Target, a putative membrane protein from Photobacterium: MVPASDLELSFTGDCWIDIRDANGKRLDTGIKKAGDVLKLDGAEPFKVVLGAPGVVTMSYQGKPVDLSRYPAGKVARLKLPQ

Starting design, an 82-residue minibinder: SKIDERALQRVIDDILERYKDDDKLFSDNADEIFDELMERARRLAREEGLGDMSDMEILRITMKMMAELTRRQDEAAARRRQ

In silico complex, binder last:
């Protein structure tokens, strides 16, 4: 059995991100490109910053995170779990 | 691009100077740096007579500056380790 990652992201375009866990550990940061896929694990809650949420698909513990609430042109800032 | 590239580079230079001696502070302040870059891009657009650029254009410019800032910080860190 292969454990699922706590947090998975995929991108359809350029998107700056900053993702940290509860201990302040930086799990990933920088500009992601179309086709990039991230699989991240760490101590909950995660602090997630997405520069362009419209190009991001994200799941948490295998369940999709709804990013449609974030307006175009606005940074998304969220904690997981919420 | 609509905003003068030299003006964008000056913003990047200002940020790099602020964090020249402490890469941890930049890493710990990525969120705040992103917000400052967005505000600086909006100010530059107004100063250059471009009117209000859309939120999407400002975000794109901000991500471009953030990518360049990250690249230059990585270069500076590499030079310090030689």
């Amino acid at each position: 059995m292969v454990p699922a990652s706590d947090l998975e992201l995929s991108f359809t375009g350029d998107c700056w991100i900053d993702i940290r866990d509860a201990n302040g550990k930086r799990l990933d940061t920088g500009i992601k490109k179309a086709g990039d896929v991230l699989k991240l694990d760490g101590a909950e809650p995660f602090k997630v910053v997405l520069g362009a949420p419209g190009v991001v698909t994200m799941s948490y513990q295998g369940k999709p995170v709804d990013l449609s609430r974030y307006p175009a042109g606005k940074v998304a800032r969220l904690k997981l779990p919420q | 691009s609509k905003i003068d590239e030299r003006a964008l580079q000056r913003v990047i230079d200002d940020i790099l100077e602020r964090y020249k001696d402490d890469d941890k502070l930049f890493s710990d302040n990525a969120d705040e740096i992103f917000d400052e870059l967005m505000e600086r891009a909006r100010r530059l657009a107004r100063e250059e007579g471009l009117g209000d650029m859309s939120d999407m254009e400002i975000l794109r410019i901000t991500m471009k500056m953030m990518a360049e800032l990250t690249r230059r910080q990585d270069e500076a860190a590499a030079r310090r380790r030689q």

The target's site spans strands bearing Asp18, Arg20, Val49 and Arg77, and loops bearing Trp16, Arg26 and Gly73 to Val75. The binder meets it with helices 2 and 3. All structures and binding outcomes here are computed, not measured. Each design mutates the running best, initially the starting design.

## Design 1

Q: How is predicted binding affected by D28S/A30D/D35E/M56G?

A: It isn't, really, and the running best stays. In helix 2, Asp30 trades alanine's contact with the target's Trp16 for a like charge near Asp18. Ser28 only grazes the target, and Glu35 loses the salt bridge to its Arg77. Gly56 in helix 3 also lets go. These losses don't explain the unchanged outcome.

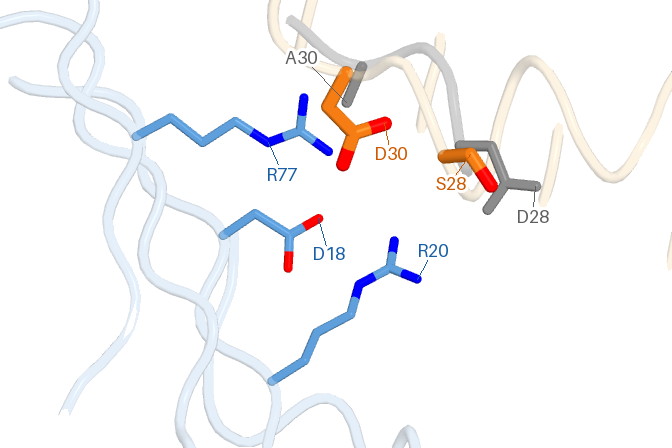
A30D and D28S near the target's Asp18, Arg20 and Arg77, with old side chains gray, new ones orange and target residues blue. Here and below, any dashes link polar atoms that lie close in one sampled model; some don't hold up in repeat predictions, and the text doesn't count them.

## Design 2

Q: Does S27A/A30L/E32V/D35I bring stronger predicted binding than the running best?

A: Yes, much stronger, and all four mutations carry forward. The binder shifts, and Leu30 reaches the target's Trp16, Asp18 and Val49, where alanine met only Trp16. Ala27 rests against the target's Arg20, replacing a backbone hydrogen bond to Arg26. Ile35 swaps its salt bridge for contact with the target's Val75, while Val32 makes no lasting contact. Broader nonpolar packing probably helps, though no mutation is isolated.

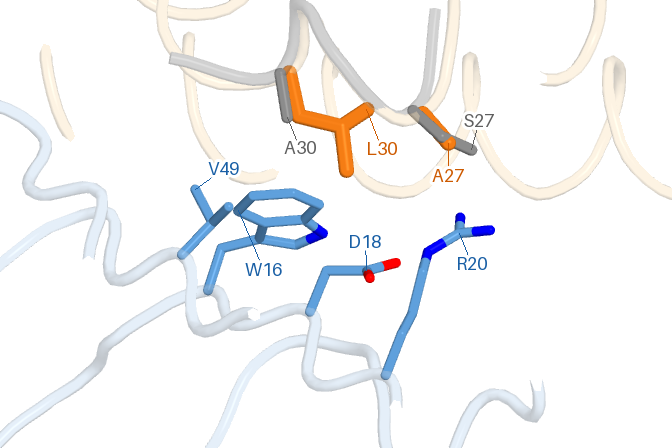
A30L and S27A beside the target's Trp16, Asp18, Arg20 and Val49.

## Design 3

Q: Where does M38F/D74G stand against the running best in predicted binding?

A: Far behind, with no reliable bound structure. The binder's Met38 only brushed the target's Gly73, and a rigid ring may not fit there. Glycine at binder position 74 removes a salt bridge to the target's Arg26 and may loosen helix 3.

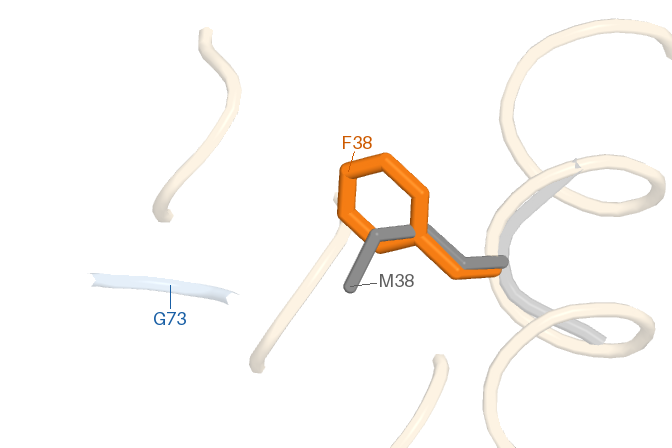
M38F near the target's Gly73.

## Design 4

Q: Briefly, how does L30F/F34S change predicted binding?

A: It erodes it severely, leaving the binder's placement uncertain. The binder's Phe34 covered the target's Trp16, Gly51 and Val75, which small, polar serine is unlikely to do. Phenylalanine may also be too bulky for Leu30's place.

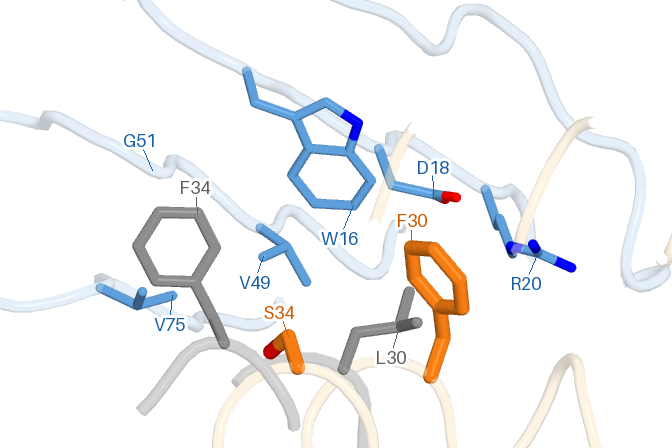
L30F and F34S with the target's Trp16, Val49, Gly51 and Val75.

## Design 5

Q: How does A27L/L59F/M63F/M66W look for predicted binding?

A: Very poor; no convincing complex forms. Every side chain grows, including the binder's Met63 and Met66, which both lay against the target's Trp16. Crowding is plausible, but its source is unclear.

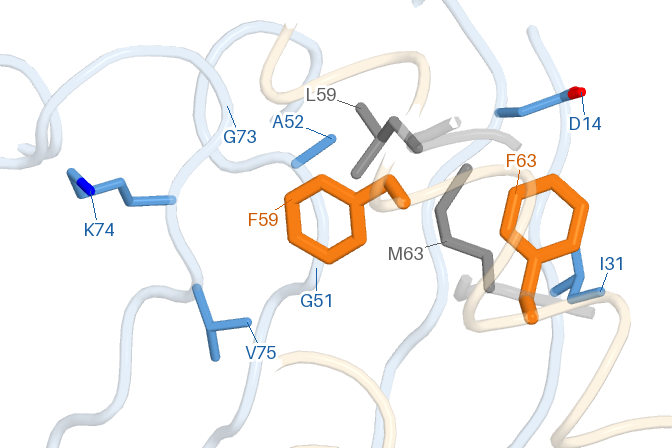
M63F and L59F near the target's Asp14, Ile31, Ala52 and Gly73.

## Design 6

Q: How is predicted binding affected by A27Q/D31E/F34K/M66W?

A: Very negatively, with no dependable docking. Lys34 puts a charge where phenylalanine covered nonpolar surface, and Glu31 lengthens the side chain that paired with the target's Arg77. Either could hurt, as could the added bulk at binder positions 27 and 66.

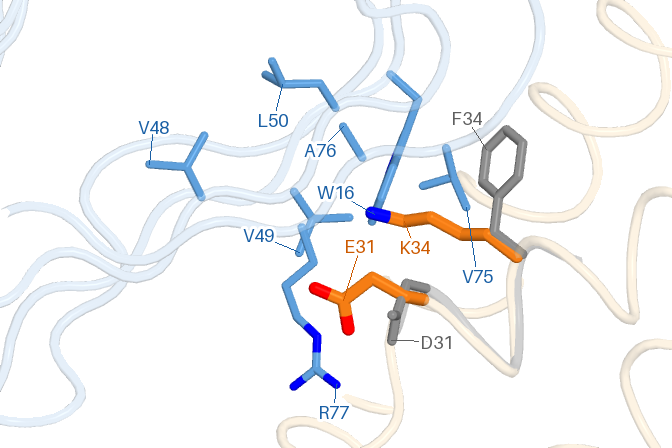
D31E and F34K near the target's Trp16, Val49, Val75 and Arg77.

## Design 7

Q: Does L30E bring stronger predicted binding than the running best?

A: No, binding weakens sharply. Glu30 keeps contact with the target's Trp16 and gains a salt bridge to Arg26 and a hydrogen bond to Thr29. However, it leaves Asp18 and Val49, and the binder shifts. The new polar contacts apparently cannot replace leucine's fit beside an acidic target residue.

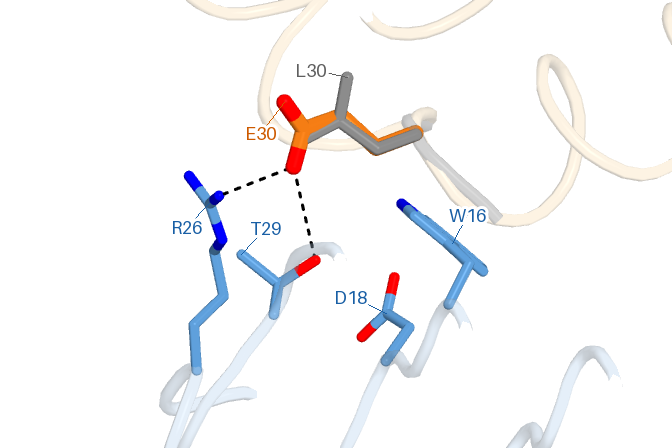
L30E with the target's Trp16, Asp18, Arg26 and Thr29.

## Design 8

Q: Where does D31S stand against the running best in predicted binding?

A: Far behind. The binder's Asp31 lay against the target's Val75 and Arg77, forming a salt bridge with the latter. Serine touches Val49 instead, the binder moves, and its Leu30 loses the target's Asp18. The charge pair seems to hold helix 2 in register.

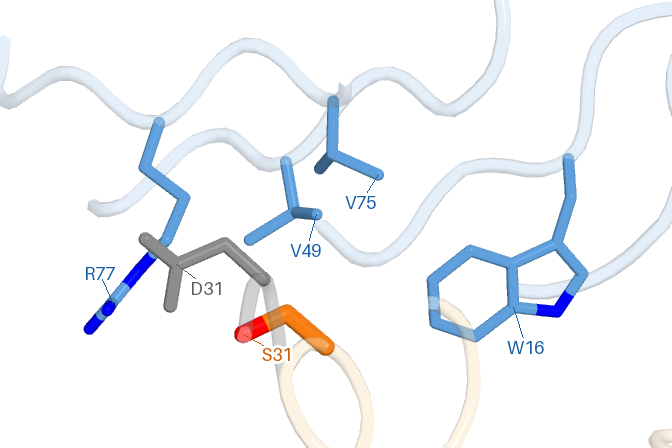
D31S near the target's Val49, Val75 and Arg77.

## Design 9

Q: Briefly, how does L30E/I35P/L59P/A67I change predicted binding?

A: It erodes it badly, and no trustworthy complex emerges. L30E was already costly alone. Proline lacks the backbone hydrogen that helices rely on, and here it enters both contacting helices. Ile67 adds bulk where alanine met the target's Ile31.

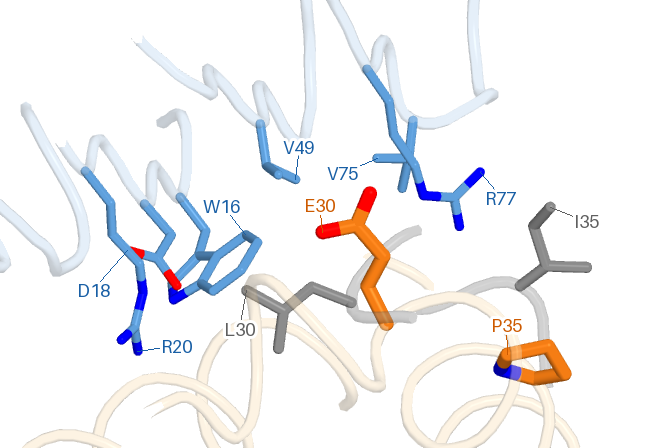
L30E and I35P near the target's Trp16, Asp18, Val49 and Val75.

## Design 10

Q: How does I35E look for predicted binding?

A: Promising: binding improves, and this becomes the running best. Glu35 touches the target's Val75, as isoleucine did, and the binder's Lys24 no longer sits near the target's like-charged Lys47. An acid may suit this basic edge of the site, but the contacts explain little of the gain.

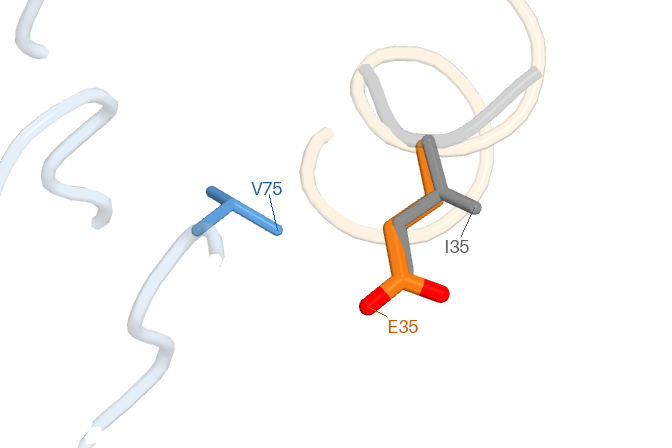
I35E beside the target's Val75.

## Design 11

Q: How is predicted binding affected by L30Q/M63E?

A: Very negatively; the binder finds no clear position. Gln30 makes a nonpolar contact polar. Glu63 brings a negative charge where methionine lay along the target's Asp14, Cys15 and Trp16, so repulsion from Asp14 may contribute.

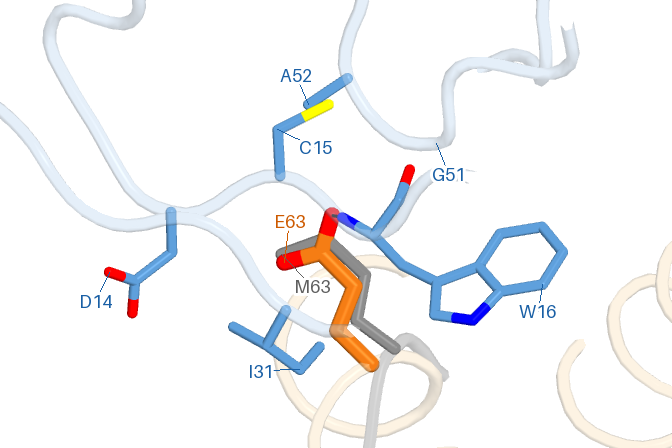
M63E near the target's Asp14, Cys15 and Trp16.

## Design 12

Q: Does L16H/M38Q bring stronger predicted binding than the running best?

A: Yes, and both mutations carry forward. Gln38 hydrogen-bonds to the backbone of the target's Gly73, which methionine only skimmed. The binder's Glu35 also gains a salt bridge to the target's Lys74, and its Met63 reaches the target's Ile31. His16 in helix 1, like the leucine before it, makes no lasting contact. Gln38 is thus the likelier contributor, though it is never tried alone.

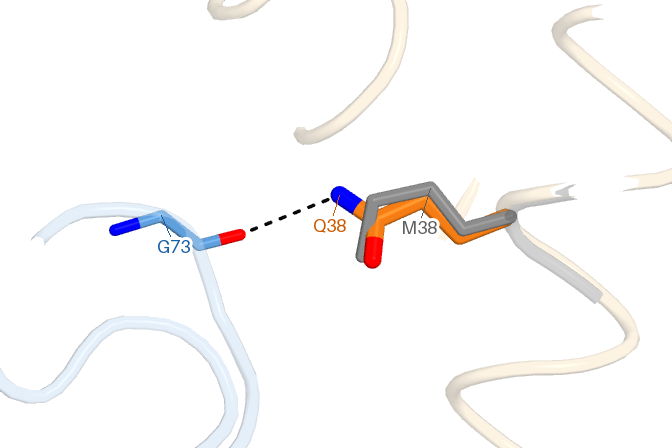
M38Q beside the target's Gly73.

## Design 13

Q: Where does A27E/D28E/E35D/A67G stand against the running best in predicted binding?

A: Behind, although Glu27 adds a salt bridge to the target's Arg20 and Glu28 keeps its backbone bond to Arg77. Asp35 still pairs with the target's Lys74 but loses Val75, and Gly67 gives up the target's Ile31. The lost packing may outweigh the new charge pair.

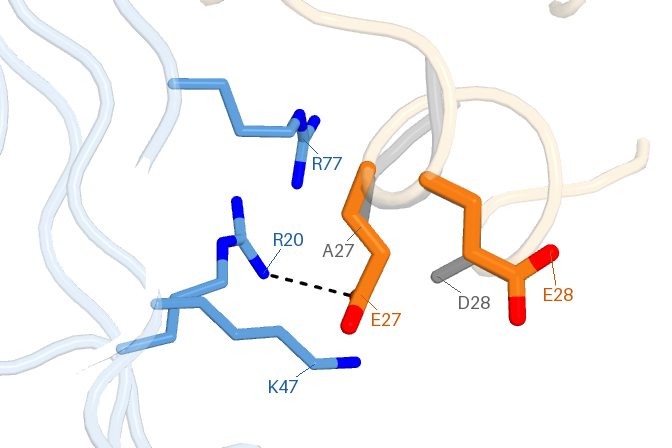
A27E and D28E near the target's Arg20, Lys47 and Arg77.

## Design 14

Q: Briefly, how does M66W change predicted binding?

A: It erodes it drastically, leaving no credible bound arrangement. Flexible methionine lay against the target's Trp16, where a rigid double ring probably lacks room. This mutation alone could account for designs 5 and 6, so they say little about their other mutations.

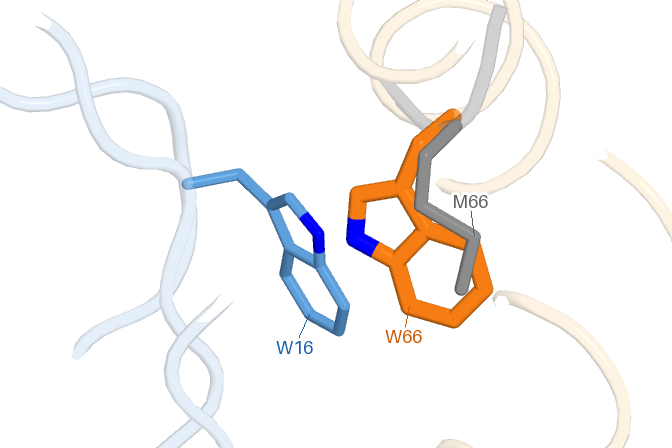
M66W beside the target's Trp16.

## Design 15

Q: How does D74P look for predicted binding?

A: Poor; binding deteriorates. Proline removes the salt bridge to the target's Arg26 and may distort helix 3, whose Met63 loses the target's Ile31. New contacts from the binder's Asp23 and Thr70 apparently fail to compensate.

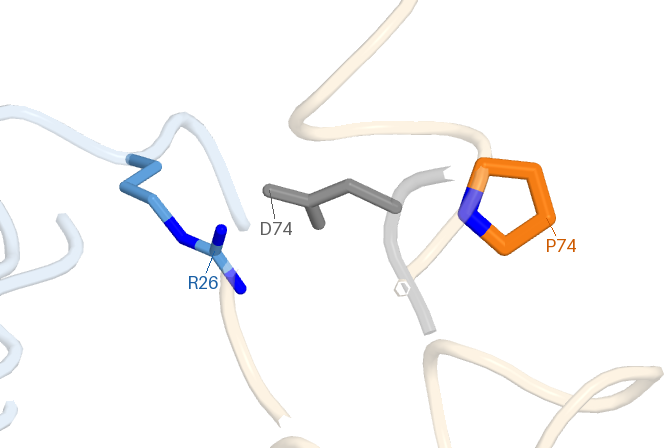
D74P near the target's Arg26.

## Design 16

Q: How is predicted binding affected by E35V/M63Q?

A: Hardly at all, so neither mutation is kept. Val35 loses the salt bridge to the target's Lys74 and only grazes Val75. Gln63 gives up the target's Asp14 and Ile31, but stays against Cys15 and Trp16 and hydrogen-bonds to Trp16's backbone. That bond may offset the losses.

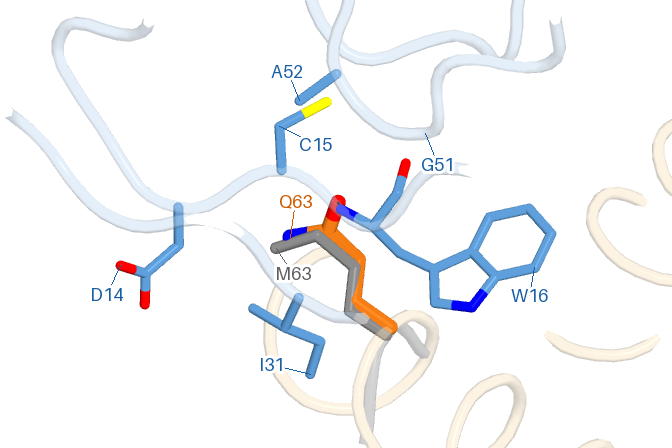
M63Q with the target's Asp14, Cys15, Trp16 and Ile31.

## Design 17

Q: Does L30M/D31E/F34A/A67L bring stronger predicted binding than the running best?

A: No, binding weakens greatly and no reliable complex appears. Ala34 removes the ring that covered the target's Trp16, Gly51 and Val75. That is a plausible cause, but the binder's contacts at positions 30, 31 and 67 are altered too.

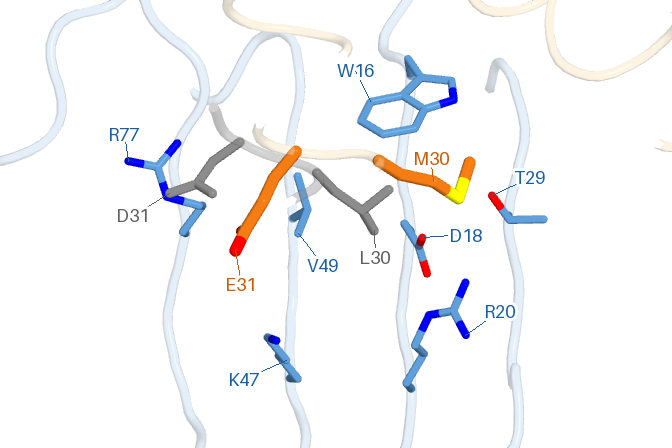
L30M and D31E near the target's Trp16, Asp18, Val49 and Arg77.

## Design 18

Q: Where does D28E stand against the running best in predicted binding?

A: About level, so it is not kept. Both acids hydrogen-bond to the target's Arg77 through the binder's backbone, which probably makes side-chain length unimportant.

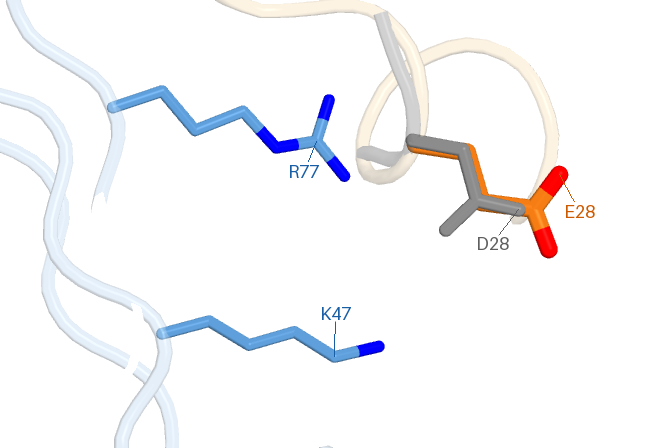
D28E near the target's Lys47 and Arg77.

## What the target wants

The best overall is design 12: SKIDERALQRVIDDIHERYKDDDKLFADNLDVIFEELQERARRLAREEGLGDMSDMEILRITMKMMAELTRRQDEAAARRRQ

It carries L16H/S27A/A30L/E32V/D35E/M38Q and is predicted to bind far better than the starting design.

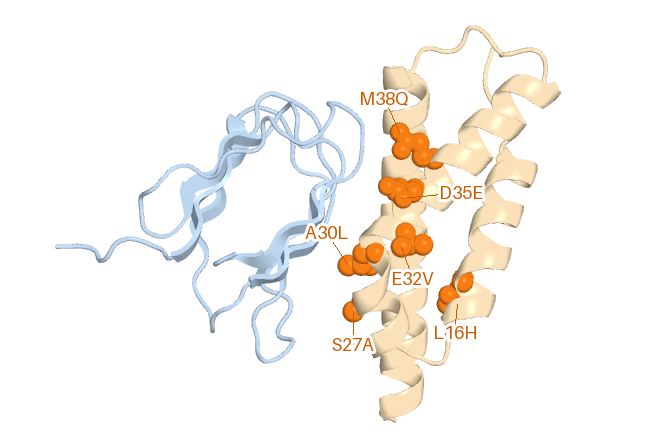
The final complex, with the target pale blue, the binder pale orange and side chains that differ from the start as orange spheres.

The predictions favor a nonpolar center around the target's Trp16, formed by the binder's Leu30, Phe34, Met63 and Met66, with Ala67 against the target's Ile31. Glutamine appears tolerable at binder position 63. Around that center they favor acids facing the target's basic residues: Asp31 for Arg77, Asp74 for Arg26 and, less strictly, Glu35 for Lys74. The binder's Gln38 adds a hydrogen bond to the target's Gly73 backbone.

They disfavor glutamate at binder position 30, serine at 31, tryptophan at 66 and proline at 74. Every replacement of Phe34 also fares badly, though always alongside other mutations. In these models, an extra salt bridge does not appear to repay lost packing.